The target was methionine–tRNA ligase, the enzyme that attaches methionine to its tRNA, represented by a sequence that may be a single domain. Its binding site combined an arginine-bearing loop with neighbouring strands and turns rich in nonpolar residues. The binder was an antibody Fv, with residues numbered sequentially along each chain.

Target sequence: MADEISFDEFLKVDVRMGTVMRAEPYPEARRPAIKMWIDFGPELGEKKTSAQVTAHYAPETLVGKQVLAVVNFPPRQIGKFMSEVLVLGLPDKNGEVVLIGPDGAVDADLPLGGRLH

Starting antibody: VH: QVQLVQSGAEVKKPGASVKVSCKASGYIFTLYEIHWVRQAPGQGLEWMGWIAPIAGKTNYAQKFQGRVTMTRDTSISTAYMELSRLRSDDTAVYYCARDESHFIEISDIGLGYWGQGTLVTVSS VL: DIQMTQSPSSLSASVGDRVTITCRASQSVGSYVNWYQQKPGKAPKLLIYAADNLASGVPSRFSGSGSGTDFTLTISSLQPEDFATYYCQQDLGGLFTFGQGTKVEIK

Modelled complex:
């Protein structure tokens, strides 16, 4: 277990909900990956990222998906692609990424760019 | 501070097996691959394979398929490399090294942290 | 398997010399070539990643260039601590290959 943190330390990590608007294969990446452009609403706008999500996802199945991402890292150059956010996921039993999003059992109108608490 | 500390030197006879350990500290062990690289005396570096500790997925260099087994114990943040059916030309220093890529987001940085090396000597 | 061929295998140089080491991949590896320095009895140390990015804490006299199949490591002004063996390494696709190494010796 990681060391204990304060609530203020937790809040330093800015996690937002967004919708994947476009996704493309990233065959030039060092490892199999998919590029995503994610709408985080009018304040934050569209942000892009790449992630190792090819085991469970394809570009066409990602479009329209609601995801959570850390939005306050400095951008990172990954190959020729500038990654602006880090999408969040959990490893399955094979170590493959399962993306995190809002609870699908609740039919609620969630604002884009909503911050995780 | 990221550290990889390896087990001590070993002397083996041909046909035996050796298991080298690599204890990680200073980071979340399960989030980064551990690679194994060996170097025979007076020779260059030879990549053996990697293990992803979170689920134990491995990828071995073709030369070592069938002889190498890479494992880990996540409870003690330790990776292992076992080489079987040893021959005299398996005499080498064996290194563990961490890939800087996270399992979600790939890093362009390769093997940034290395263990101190473990000498394995195979002689009759 | 992607093969990495370094040239030269060894060289002799004086302090202050400009040193150039090349590495050729058997097929395109994009920009995914790293360079390592190794001193006798020590683990390798990462110098350059993704062809031309300087690793943290590495002096600016080291530089890298190239893409595709041809890559170069340059030491602009050789220092006494730079006498070592240098390795290129490709890391495309999760299968790694090292070059055979280049030993840089004091003249």

All structures were predictions, and every change in binding was computed from them rather than measured. Each mutant was built on and compared with the reference, the best design up to that point.

In the starting model, heavy-chain Phe103 and Ile104 in CDR-H3 lay against a nonpolar target surface that included Leu86, Leu88, Pro91 and Val97. The target's Arg30 and Arg31 were met by residues from both antibody chains.

Mutation of heavy-chain Ala55 to Leu, in CDR-H2, was expected to reduce affinity. Alanine had rested against target Asn94, whereas leucine touched Pro91 instead, suggesting that the longer side chain could not occupy the same place beside this turn.

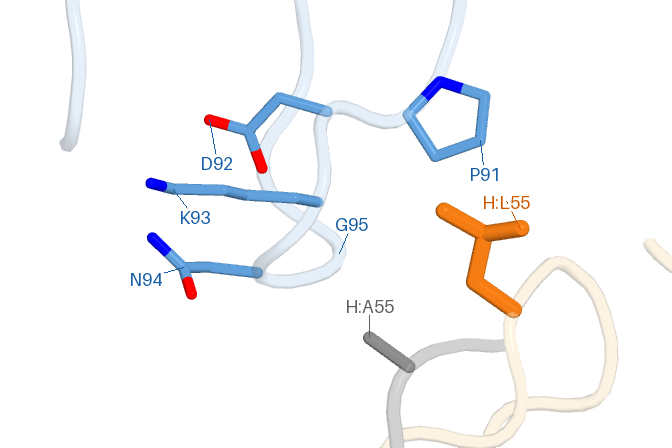
Heavy-chain Ala55 to Leu beside target Pro91 to Gly95, with the old side chain in gray, the new one in orange and target residues in blue. In every panel, a dashed line is a polar contact in that particular model; the text follows the consensus of the predictions, so the two can differ.

Changing heavy-chain Ala55 to Val left predicted affinity about the same. Valine kept the contact with target Asn94 and also reached Lys93 and Gly95. A compact branched group apparently fitted, although the extra contact brought no evident benefit.

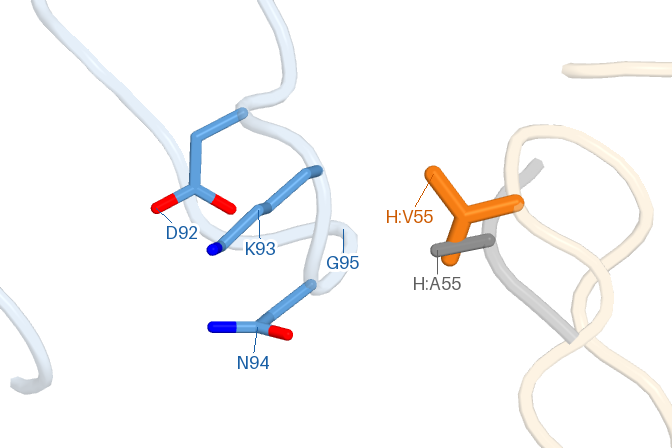
Heavy-chain Ala55 to Val near target Lys93, Asn94 and Gly95.

The calculation was indifferent to heavy-chain Trp50 to Ile. Both residues at this CDR-H2 position only grazed target Arg31, so the indole ring probably contributed little to the interface.

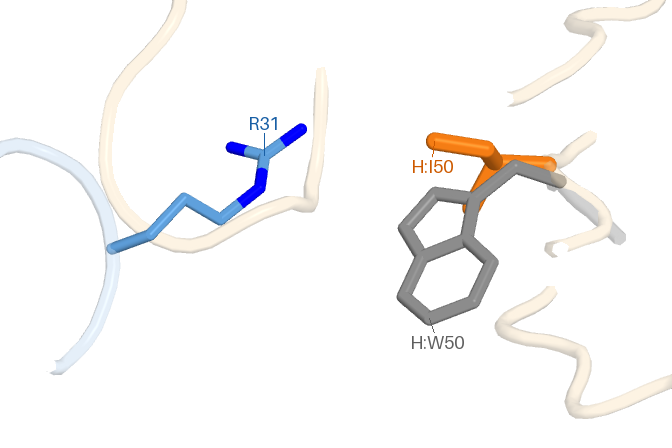
Heavy-chain Trp50 to Ile near target Arg31.

Heavy-chain Asp108 to Val, in CDR-H3, gave a predicted loss. Valine still lay against target Ile78 but could not reproduce the aspartate's hydrogen bond to the Gly79 backbone. Nearby contacts also shifted, with heavy-chain Glu105 leaving target Ser83 and Leu86. The polar side chain may have helped to position the loop.

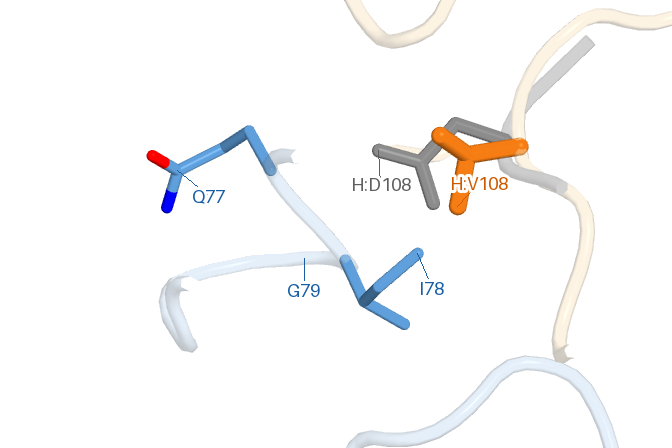
Heavy-chain Asp108 to Val beside target Gln77, Ile78 and Gly79.

Predicted affinity decreased when the adjacent heavy-chain Ile109 was changed to Thr. A marginal contact with target Arg30 gave way to an equally marginal one with Arg76, while heavy-chain Glu105 lost its bond to target Ser83 and heavy-chain Ile106 moved from target Arg31 towards Ala33. The effect was probably indirect, through the shape of CDR-H3.

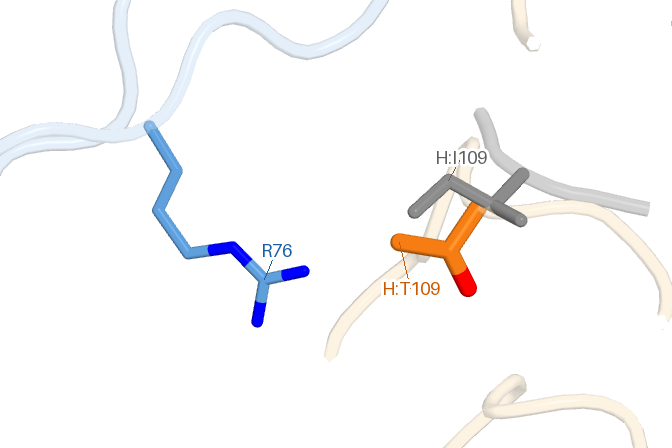
Heavy-chain Ile109 to Thr near target Arg76.

Heavy-chain Ile106 to Met, also in CDR-H3, was essentially neutral in the calculation. Isoleucine had contacted target Arg30, Arg31 and Gln52. The flexible methionine kept Gln52 but exchanged the arginines for Ala33, Ser50, Ala51 and Ile78, perhaps an even trade. Heavy-chain Glu105 again lost its bond to target Ser83, so that loss did not always carry a penalty.

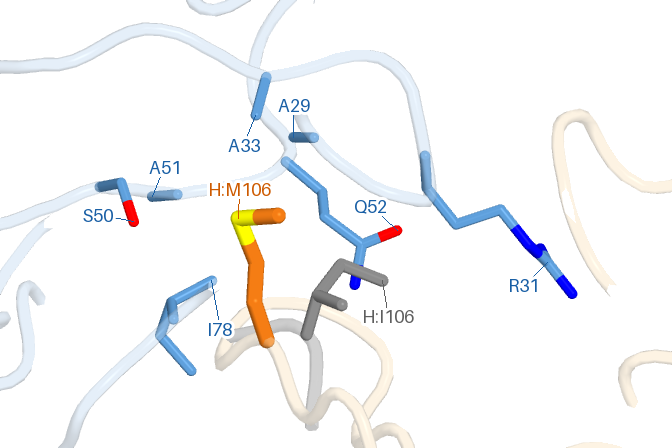
Heavy-chain Ile106 to Met among target Arg31, Ala33, Ser50, Ala51, Gln52 and Ile78.

Replacing heavy-chain Ile106 with Asp produced no appreciable change in predicted affinity. Aspartate gave up target Gln52 but stayed against Arg30 and Arg31, forming a salt bridge with Arg30 and a backbone hydrogen bond to Arg76. The position seemed to accept either nonpolar packing or charge pairing.

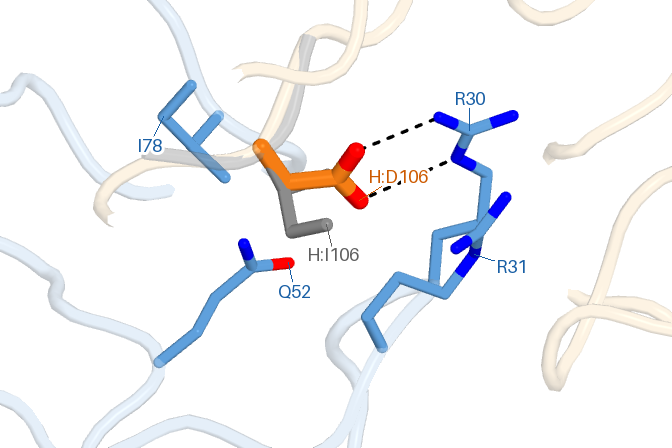
Heavy-chain Ile106 to Asp near target Arg30, Arg31, Gln52 and Ile78.

Heavy-chain Ala55 to His was disfavored by the calculation. The ring retained target Asn94 and added Gly95, but heavy-chain Ile104 lost target Leu88 and heavy-chain Glu105 lost Ser83. Taken with leucine and valine, this suggested that side chains larger than valine fitted poorly here.

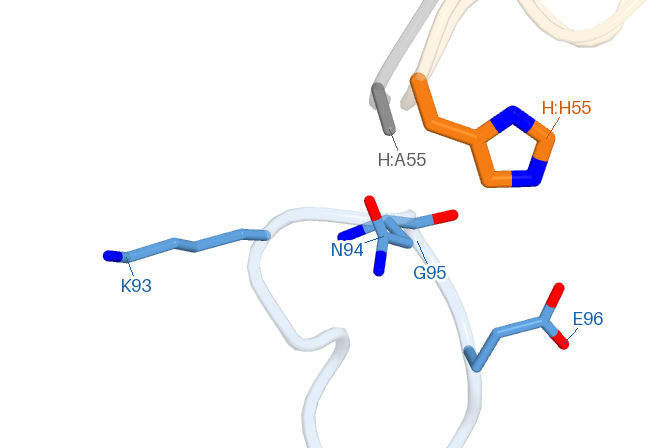
Heavy-chain Ala55 to His beside target Lys93 to Glu96.

With heavy-chain Lys57 changed to Arg in CDR-H2, predicted affinity held steady. Either residue formed a salt bridge with target Glu96, as befitted an exchange that conserved the positive charge.

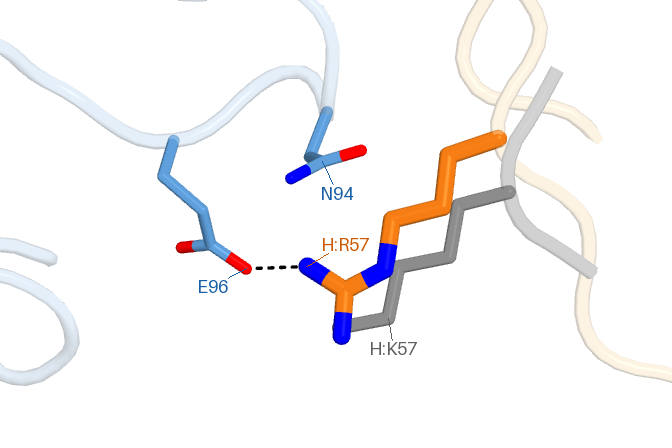
Heavy-chain Lys57 to Arg near target Asn94 and Glu96.

Light-chain Phe96 to Leu, in CDR-L3, was expected to enhance affinity, and this mutant became the reference. Phenylalanine had only brushed target Arg30 and Arg31, and leucine made no persistent contact with the target. The contacts did not explain the result, though the smaller side chain may have let the surrounding loops settle better.

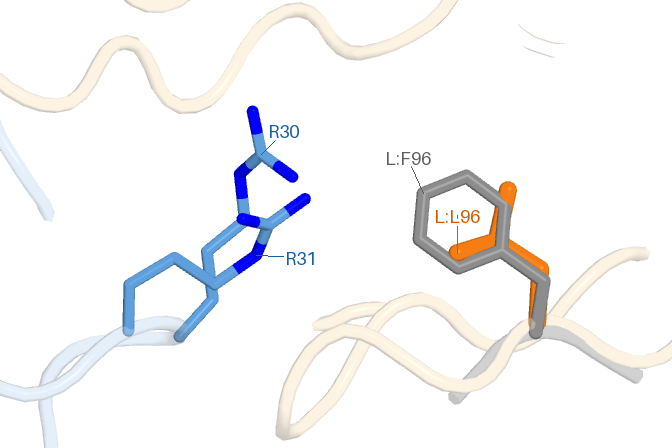
Light-chain Phe96 to Leu near target Arg30 and Arg31.

Mutation of light-chain Asp91 to Ile gave a predicted gain and was carried forward with Leu96 in the new reference. This CDR-L3 residue lost its salt bridge with target Arg30 but still packed against it, and now bonded to it through the backbone. Light-chain Tyr32 gained a hydrogen bond to the target Arg30 backbone, and the backbone of light-chain Gly93 gained one to target Arg31. Since heavy-chain Asp99 already paired with Arg30, a neutral residue permitting these bonds may have been more useful than another carboxylate.

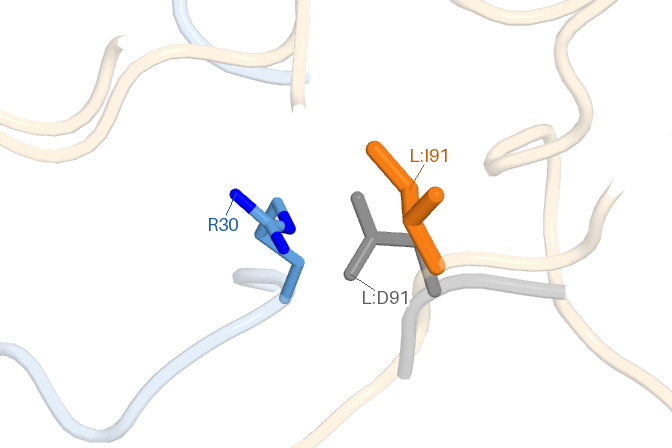
Light-chain Asp91 to Ile beside target Arg30.

Heavy-chain Asp99 to Ser, at the base of CDR-H3, was expected to reduce affinity. Aspartate had formed salt bridges with target Arg30 and Arg31, whereas serine made no lasting target contact, and light-chain Gly93 also lost its bond to Arg31. Heavy-chain Asp108 took up a salt bridge with Arg30, but apparently could not replace a charge placed to serve both arginines.

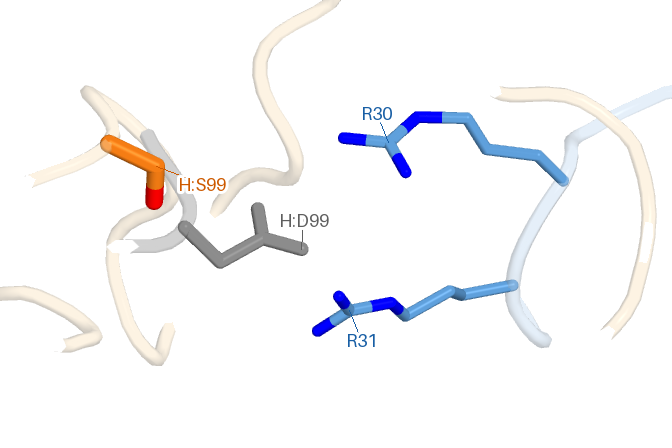
Heavy-chain Asp99 to Ser near target Arg30 and Arg31.

Predicted affinity decreased sharply with heavy-chain Gly110 to Ile, in CDR-H3. Glycine had scarcely reached target Arg30, and isoleucine pressed against it. Meanwhile, heavy-chain Glu105, Ile106 and Asp108 lost packing against target Leu86, Arg30 and Ile78, respectively, suggesting that the added bulk displaced the loop.

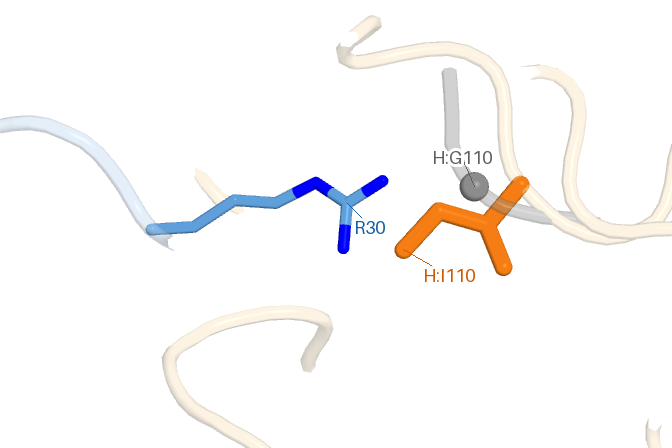
Heavy-chain Gly110 to Ile beside target Arg30.

Heavy-chain Gly110 to Asp produced a large predicted loss. Aspartate packed against target Arg30 and formed a salt bridge with it, but the backbone bonds from light-chain Ile91 to Arg30 and from light-chain Gly93 to Arg31 disappeared. As both nonpolar and acidic replacements fared badly, the position probably needed glycine's small size or backbone freedom.

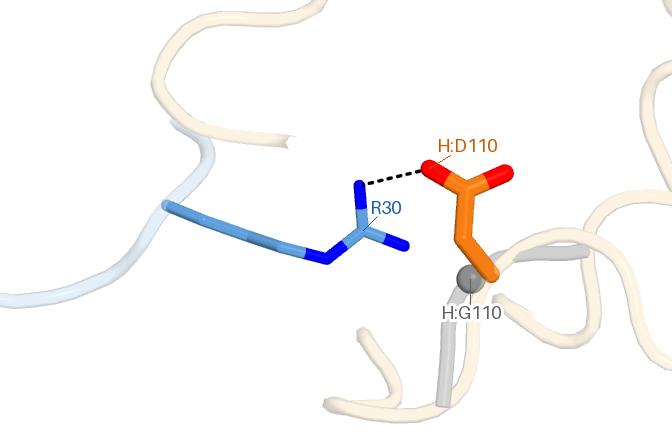
Heavy-chain Gly110 to Asp beside target Arg30.

Light-chain Ile91 to Thr made little difference to predicted affinity. Threonine no longer packed against target Arg30 but preserved the backbone hydrogen bond. This supported the inference that the advantage over aspartate lay in losing the charge and gaining backbone bonding, more than in hydrophobic contact.

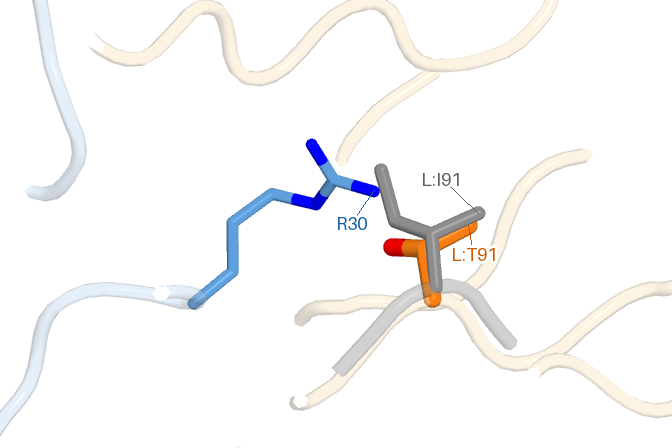
Light-chain Ile91 to Thr beside target Arg30.

The calculation neither favored nor disfavored light-chain Gly93 to Tyr, in CDR-L3. The backbone bonds to target Arg30 and Arg31 survived, although light-chain Tyr32 lost its bonds to the target backbone at Glu28 and Arg30. Position 93 bound through its main chain, which probably explained its tolerance of a large ring.

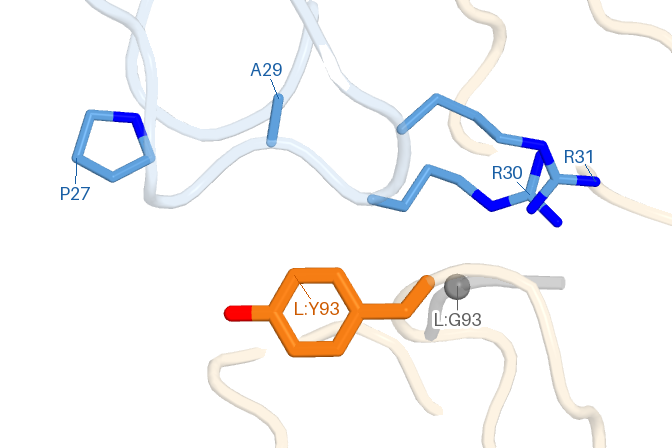
Light-chain Gly93 to Tyr near target Pro27, Ala29, Arg30 and Arg31.

Heavy-chain Phe103 to Leu, in CDR-H3, left predicted affinity much as it was. Leucine kept the backbone bond to target Gln52 and the packing on Pro91 and Val97, but not the contacts with Leu90 and Glu96. Heavy-chain Ile104 also lost target Leu88, and light-chain Tyr32 lost its bonds to the target backbone. An aliphatic group nevertheless seemed sufficient for this nonpolar patch.

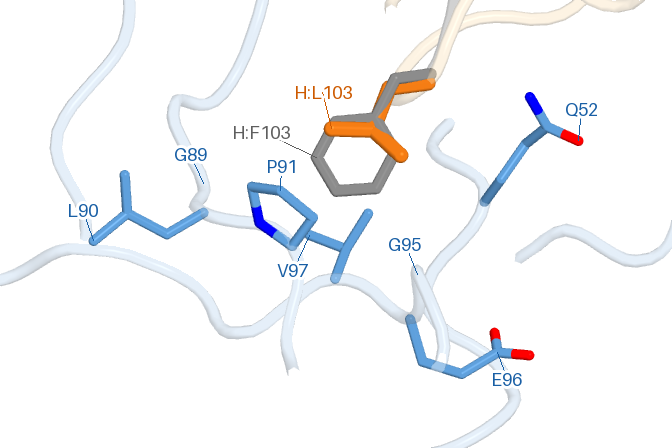
Heavy-chain Phe103 to Leu near target Gln52, Leu90, Pro91, Glu96 and Val97.

The best design overall carried light-chain Phe96 to Leu and Asp91 to Ile, with the heavy chain unchanged. It was strongly favored over the starting antibody by the calculation, and its interface was modelled with confidence.

Final antibody: VH: QVQLVQSGAEVKKPGASVKVSCKASGYIFTLYEIHWVRQAPGQGLEWMGWIAPIAGKTNYAQKFQGRVTMTRDTSISTAYMELSRLRSDDTAVYYCARDESHFIEISDIGLGYWGQGTLVTVSS VL: DIQMTQSPSSLSASVGDRVTITCRASQSVGSYVNWYQQKPGKAPKLLIYAADNLASGVPSRFSGSGSGTDFTLTISSLQPEDFATYYCQQILGGLLTFGQGTKVEIK

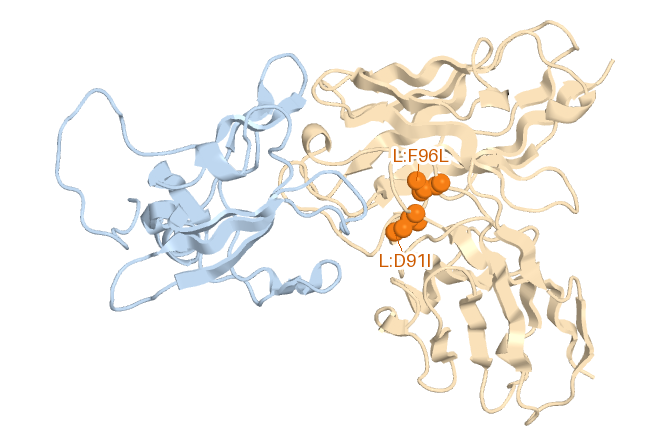
The final complex, with the target in pale blue, the antibody in pale orange and side chains that differ from the start as orange spheres.

Overall, the predictions favored a binder that held target Arg30 and Arg31 with well-placed charge and backbone hydrogen bonds. This meant an acid at heavy-chain 99, supported in the model by heavy-chain Glu33, together with a neutral Ile or Thr at light-chain 91 and Leu rather than Phe at light-chain 96. The target's nonpolar strands were suited by Phe or Leu at heavy-chain 103 alongside Ile104, both anchored by their backbones to target Gln52. Heavy-chain Glu105 paired with target Arg76 and heavy-chain Asp108 bonded to target Gly79, although Glu33, Ile104 and Glu105 were never varied.

Heavy-chain 50, 57 and 106 and light-chain 93 tolerated the replacements tried. The predictions argued against side chains larger than valine at heavy-chain 55, against trading heavy-chain Asp108 for Val or Ile109 for Thr, and most strongly against replacing heavy-chain Gly110, even with a residue that offered Arg30 a new salt bridge.